# Side-chain swaps in a minibinder against a YCII-related domain-containing protein

The target was a YCII-related domain-containing protein from Pasteurellaceae.

Target sequence: MFLVQISLEPSEAVNGLLDGHRAWLKQYAEEGNFLLFGPYDNHQGGLILSQADSEETLQAILSEDVFYHNGLADYQVTAFNPRWINAEGLQAQIV

Starting binder sequence: SEEEEKRIRKEARKILKKVLKEYKKIKKAMIAAGEEFDLNAAMRAYQKAAYLFREEVESPAIMRMMIKFFFEYLESQ

Backbone model:
């Protein structure tokens, strides 16, 4: 399982591509790859929890983000092994 | 198709060759600046290098193939 930390600076370029970025998020959420995502409170990026099979597969998915292609965001990937989940607690966080 | 896949591989290798030249320069600069060069650093360097040639990439399929070949390159190092 992977944690993706996206860093960006707000700008008109980011605002102009936001619909494409959200469509990319929706595509991979509906596919089942992105299990959880949301923006940081400071609006300088966001977090994705991904179940990609490998870092190579995940990096290919990340490269399809319009922010990636346009050099507008940085991506940090951390692999981890989940040991515990509270699925009801997670669902309660989504308004 | 097999012919389209062969074309995608050929184009991805052509562009990646240019990307790798710039990647190596960026990697060298990052190491000289004292950065730990782990996989995240390698992917940041790749992204910066690939951005320089972004207009040569005609489709997402070529982008994905370039990533595949970049990982093969990393494993060969």
């Amino acid at each position: 399982m992977f944690l993706v930390q996206i860093s960006l600076e707000p700008s008109e370029a980011v605002n102009g591509l936001l619909d494409g970025h959200r469509a990319w998020l929706k595509q991979y959420a509906e596919e089942g790859n992105f299990l959880l995502f949301g923006p940081y409170d400071n609006h300088q990026g966001g977090l994705i929890l991904s179940q990609a099979d490998s870092e190579e597969t995940l990096q290919a998915i990340l490269s399809e983000d319009v922010f990636y292609h346009n050099g507008l965001a940085d991506y940090q990937v951390t692999a981890f092994n989940p040991r515990w989940i509270n699925a009801e607690g997670l669902q309660a966080q989504i308004v | 198709s097999e012919e389209e896949e062969k074309r995608i591989r050929k184009e991805a290798r052509k562009i990646l060759k240019k990307v790798l030249k710039e990647y190596k320069k960026i990697k060298k600069a990052m190491i000289a600046a004292g950065e730990e060069f782990d996989l995240n650093a390698a992917m940041r360097a790749y992204q910066k290098a690939a951005y320089l040639f972004r207009e040569e990439v005609e489709s997402p399929a070529i982008m994905r193939m370039m990533i595949k070949f970049f990982f093969e390159y990393l494993e060969s190092q």

All structures and effects on binding were predicted by computer rather than measured.

## 1. N40M/K68Y

Binder N40, on helix 2, lay against target Q76 and hydrogen-bonded to the V77 backbone, while binder K68, on helix 3, grazed target E56. The variant was predicted to diminish binding, so the starting design remained the reference. M40 kept the Q76 contact but lost the hydrogen bond. The new tyrosine rested on target E56 and A60, and binder E75 came near the like-charged E56. Either the lost bond or this repulsion may have contributed.

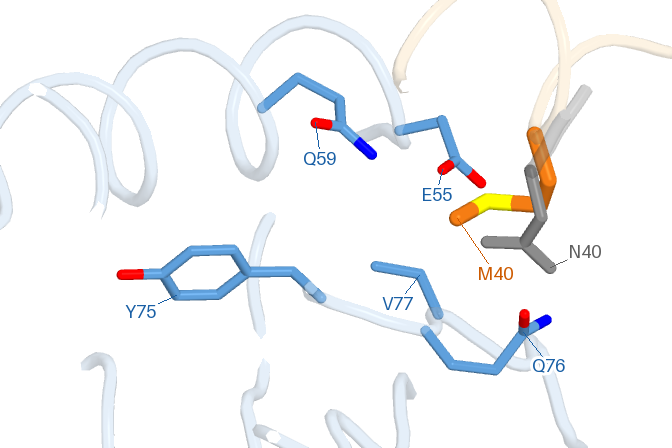
N40M near target E55, Q59, Y75, Q76 and V77, with the old side chain gray, the new one orange and target residues blue. In every panel, a dashed line is a polar contact in that particular model; the discussion ignores those that don't recur across predictions.

## 2. N40M

The same asparagine, which met target Q76 and bonded to the V77 backbone, was swapped on its own. This was predicted to diminish binding sharply, and the binder could not be placed reliably. Methionine has no amide, so loss of the backbone bond was a likely cause. The milder result of variant 1 suggested that K68Y had partly compensated there.

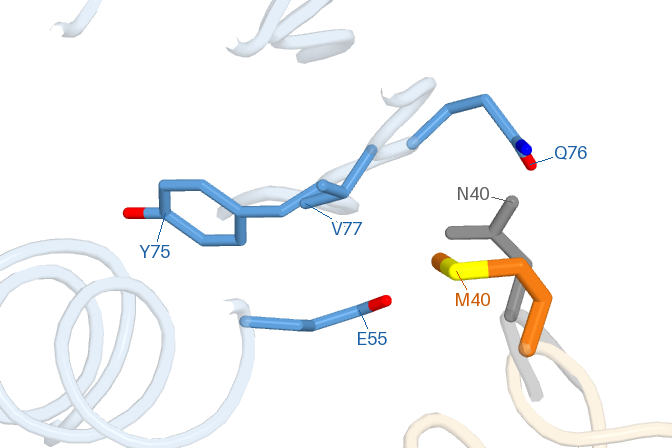
N40M with target E55, Y75, Q76 and V77.

## 3. Q47M/F71I

On helix 2, binder Q47 touched target Y68 and hydrogen-bonded to the backbones of Y68 and A73. On helix 3, binder F71 covered target E55, E56 and Q59. Swapping both greatly diminished predicted binding and left no dependable model of the complex. Losing the amide or the broad aromatic ring could have been responsible, but the effects were not separated.

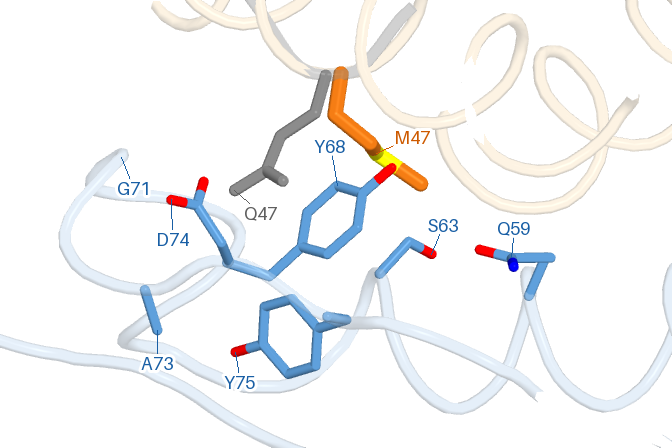
Q47M overlaid on the reference pose, with target Q59, S63, Y68, G71, A73, D74 and Y75.

## 4. A29E/L39K

Binder A29, on helix 1, had no lasting contact with the target, whereas L39, on helix 2, leaned against target E55. The pair was predicted to boost binding, and the variant became the reference. K39 formed a salt bridge with E55, E29 stayed off the interface, and binder R54 gained contact with target H69. A positive charge plausibly suited the glutamate better than leucine had, although neither swap was tested alone.

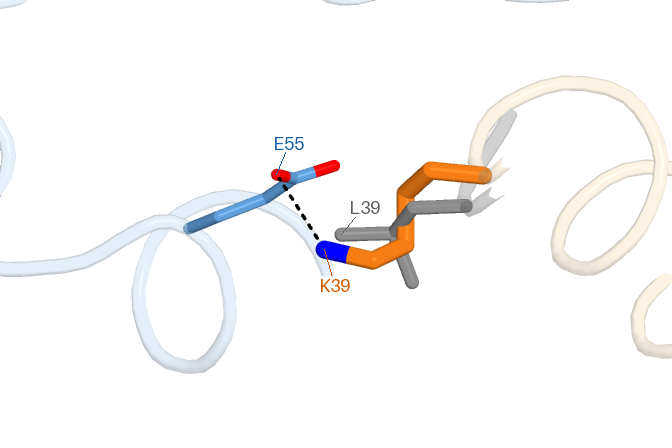
L39K beside target E55.

## 5. K39L/Y46K

Binder K39 held the salt bridge to target E55, and binder Y46, also on helix 2, only skimmed target Y68. These swaps were predicted to diminish binding and were not kept. L39 still touched E55, without the charge pairing, and K46 remained at the edge of Y68. The result fitted a useful salt bridge at position 39, though lysine at 46 may have carried its own cost.

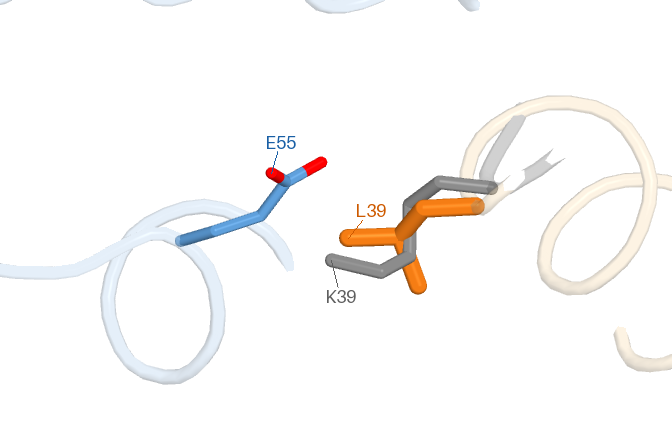
K39L beside target E55.

## 6. A33S

Binder A33, on helix 1, made no consistent target contact. Serine was predicted to leave binding essentially unchanged, and the reference stood. S33 did not engage the target either, which probably explained why an added hydroxyl mattered so little.

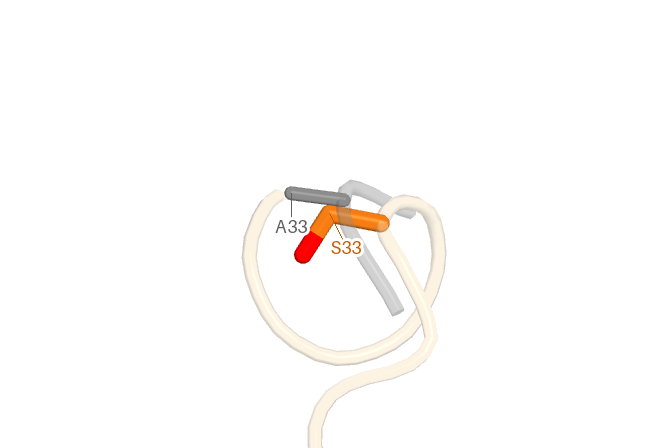
A33S, with no target residue near enough to show.

## 7. Q47L/R64N

In the reference, binder Q47 touched target Y68 and bonded to the A73 backbone. Binder R64, on helix 3, lay over target A60 and formed a salt bridge with E64. The variant was predicted to diminish binding severely, and its position on the target was uncertain. Leucine offers no side-chain hydrogen bond, and asparagine lacks arginine's charge and reach, so either swap could have done the damage.

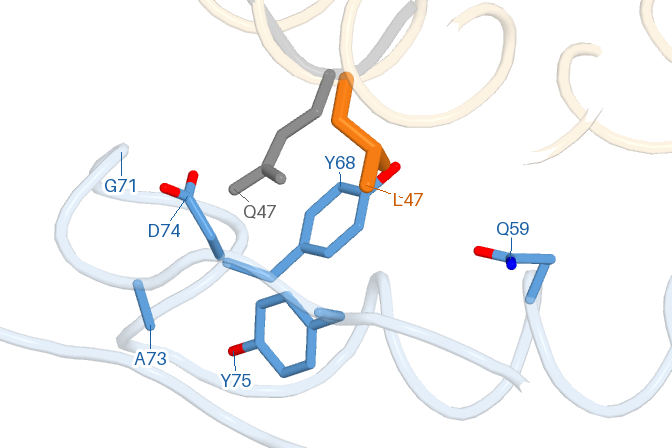
Q47L overlaid on the reference pose, with target Q59, Y68, G71, A73, D74 and Y75.

## 8. Y46F/F53H

Both binder positions were on helix 2, where Y46 brushed target Y68 and F53 had no persistent partner on the target. Together, the swaps were predicted to boost binding substantially, and both were carried forward. F46 still only brushed Y68, and H53 made no stable contact. Elsewhere, binder R54 and M63 drew back from target H69 and S63, respectively. The contacts did not explain the gain, and neither swap could be credited alone.

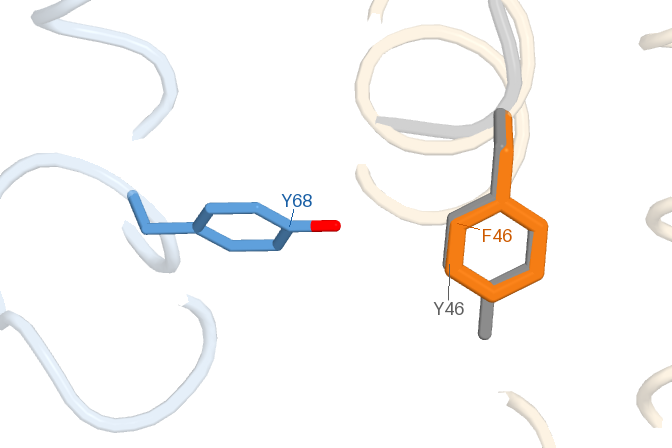
Y46F beside target Y68.

## 9. N40M/R44S

Binder N40 now touched target Q76 and V77 while keeping its backbone bond, and binder R44, a helical turn away, rested against target D74. Predicted binding was strongly diminished. M40 retained only Q76 and S44 lost touch with the target, although binder Y51 gained contact with target H69. The result agreed with the earlier losses for N40M, and removing a positive charge beside D74 may have added to it.

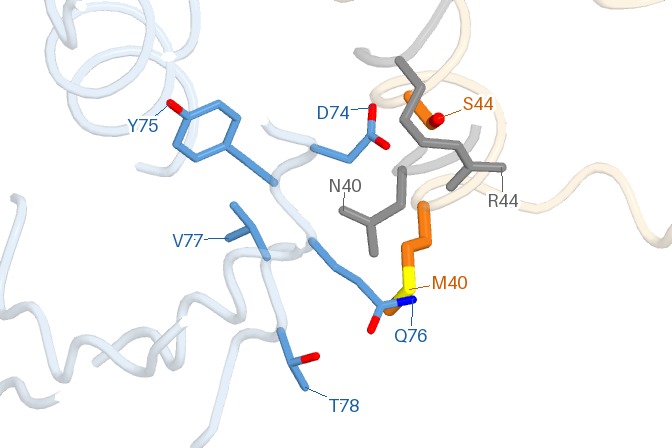
N40M/R44S with target D74, Y75, Q76, V77 and T78.

## 10. I67L

Binder I67, on helix 3, sat against target Q59. Leucine had no appreciable effect on predicted binding and was not adopted. L67 touched both Q59 and target A60. The site appeared to accept either of these similarly sized hydrophobic side chains, and the extra contact brought no evident benefit.

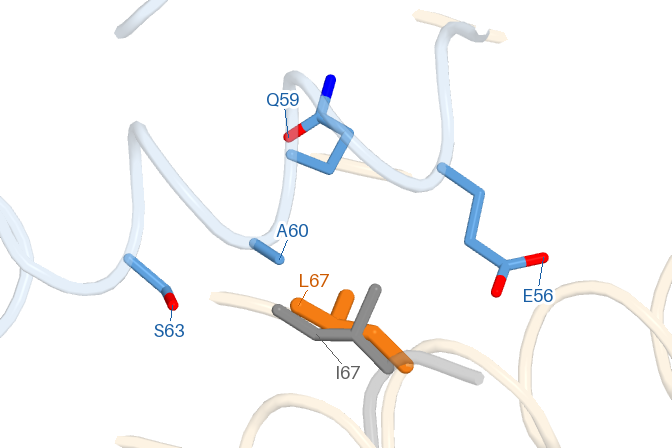
I67L with target E56, Q59, A60 and S63.

## 11. E55D

The binder's own E55, on helix 2, had no regular contact with the target. Binding was predicted to stay about the same with aspartate, so the reference was retained. D55 kept the negative charge and also remained off the interface, consistent with a neutral swap.

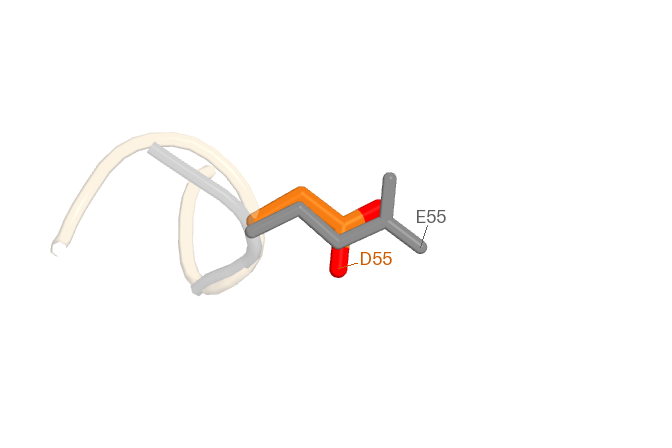
Binder E55D, with no target residue close enough to appear.

## 12. E29A/F46Y

Two binder residues reverted to their starting identities: E29, which had no stable target contact, and F46, which lightly touched target Y68. The variant was predicted to diminish binding markedly. Neither position changed its contacts, but binder M63 regained target S63 and binder N40 no longer lay snugly against target V77. Because K39 and H53 were still present, E29, F46 or both evidently mattered, perhaps through the binder's own fold or charge.

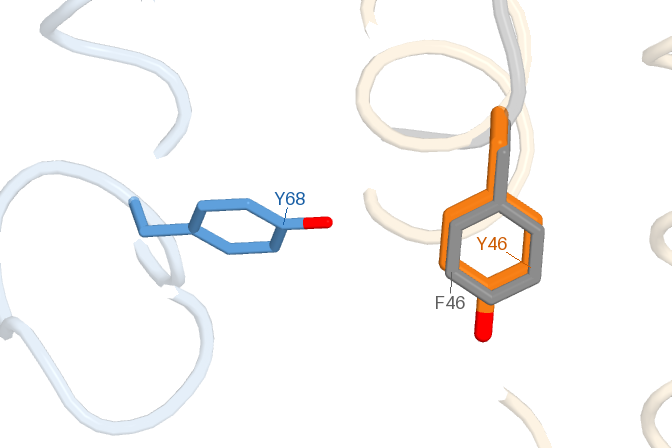
F46Y beside target Y68.

## 13. P60H

Binder P60, on helix 3, did not consistently reach the target. Histidine was predicted to boost binding, and this variant became the reference. H60 settled against target E64. The gain belonged to this swap alone and may have come from placing a polar ring beside the glutamate, though removing proline's backbone constraint could also have helped.

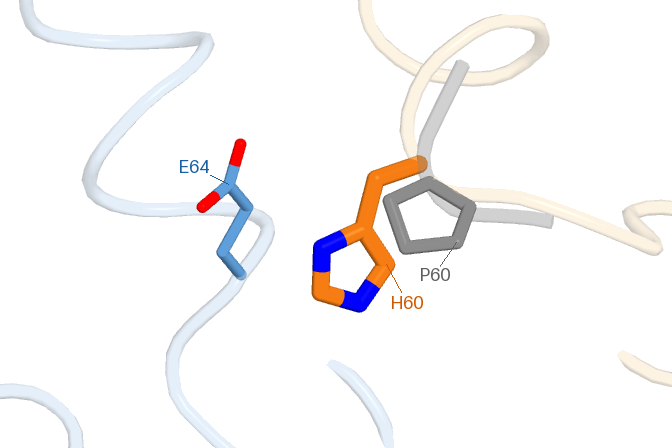
P60H beside target E64.

## 14. Q47V/K68Y

Binder Q47 contacted target Y68 and Y75 and bonded to the A73 backbone, while binder K68 lay along target E56. The swaps were predicted to diminish binding considerably. V47 kept only its contact with target Y68, whereas the new tyrosine still met E56. Short, nonpolar valine was therefore the likelier cause. Every replacement of Q47 had fared poorly, but each had come with a second swap.

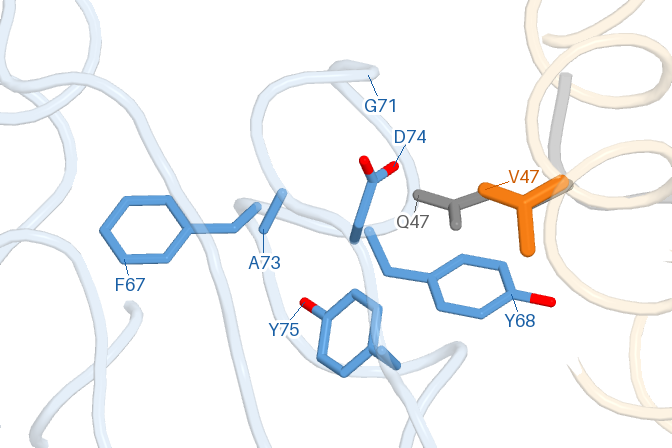
Q47V with target F67, Y68, G71, A73, D74 and Y75.

## 15. R64Y/I67Q

On helix 3 of the reference, R64 touched target A60 and I67 touched target Q59. This variant greatly diminished predicted binding, and no trustworthy bound arrangement emerged. Possible causes included losing a flexible, positive side chain near an acidic target helix and putting a polar amide in place of a hydrophobic contact.

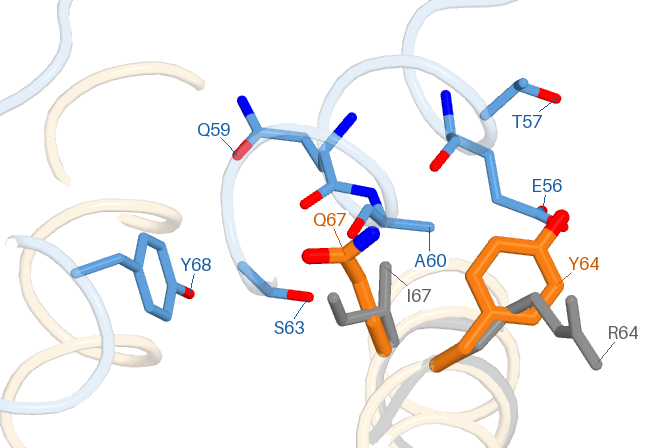
R64Y/I67Q overlaid on the reference pose, with target E56, T57, Q59, A60, S63 and Y68.

## 16. R44D/M63N

Binder R44 rested on target D74, and binder M63, on helix 3, made only glancing contact with target S63. The combination was predicted to diminish binding steeply. D44 placed a negative charge near D74, while N63 hydrogen-bonded to S63. Binder R54 and I67 picked up target H69 and A60, respectively, but binder N40 lost its close fit against target V77. Repulsion between the aspartates may have outweighed the added contacts, although a cost from M63N could not be excluded.

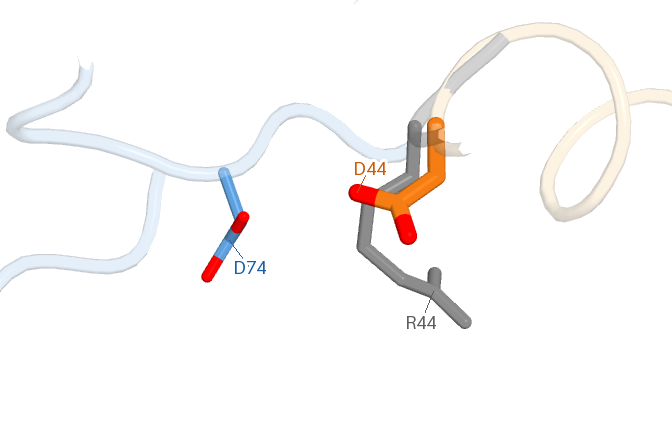
R44D beside target D74.

## 17. K48H/I67T

Binder K48, on helix 2, just reached target D74, and binder I67 lay against target Q59. Swapping them was predicted to diminish binding by a wide margin. H48 had no lasting target contact, whereas T67 touched target Q59, A60 and S63 and hydrogen-bonded to S63. Binder K39 bonded to the target V77 backbone and binder M63 met target S63 and Y68, but binder N40 no longer nestled against V77. The added contacts did not explain the loss. Reduced hydrophobicity at 67 would have fitted the leucine and glutamine variants, though losing the charge at 48 was another candidate.

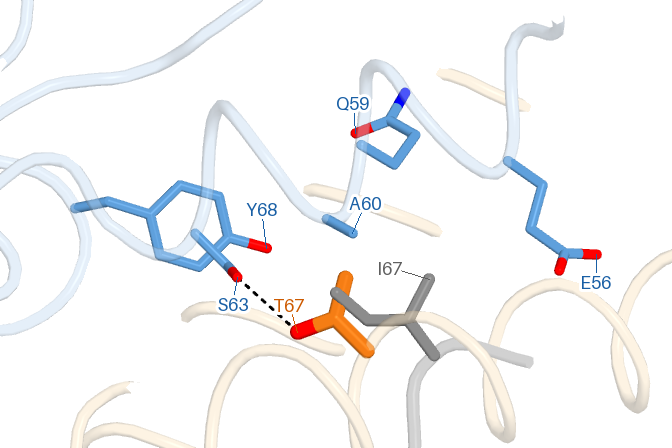
I67T with target E56, Q59, A60, S63 and Y68.

## Final design and target preferences

Variant 13 was the best design overall. It carried A29E/L39K/Y46F/F53H/P60H, which together were predicted to boost binding greatly over the start.

Final binder sequence: SEEEEKRIRKEARKILKKVLKEYKKIKKEMIAAGEEFDKNAAMRAFQKAAYLHREEVESHAIMRMMIKFFFEYLESQ

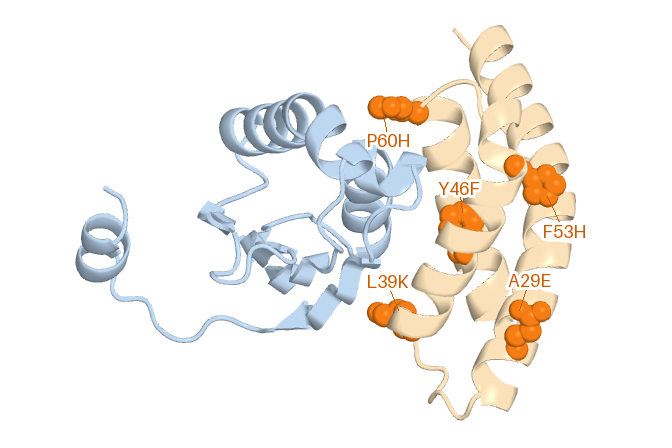
The final complex, with the target pale blue, the binder pale orange and side chains that differ from the start as orange spheres.

On binder helix 2, the predictions favored amide side chains that bonded to the target backbone: N40 to V77 and Q47 to A73, with the more direct evidence for N40. They also favored positive residues opposite acidic ones, with binder K39 at target E55 and binder R44 at target D74. Binder M43 met target Q59 and binder Y51 covered target H69, N70 and G71, but neither was varied.

On helix 3, the predictions favored H60 against target E64 and a hydrophobic isoleucine or leucine at 67 against target Q59. Binder R64 on target A60, binder K68 on target E56, and binder F71 across target E55, E56 and Q59 completed the interface, though these were changed only in paired swaps. Binder E29, F46 and H53 were favored as a group despite little or no target contact.

The predictions argued against nonpolar replacements at binder positions 40 and 47 and, on the evidence of paired swaps, against an acidic residue at 44 or a polar one at 67, even when the variant made new contacts.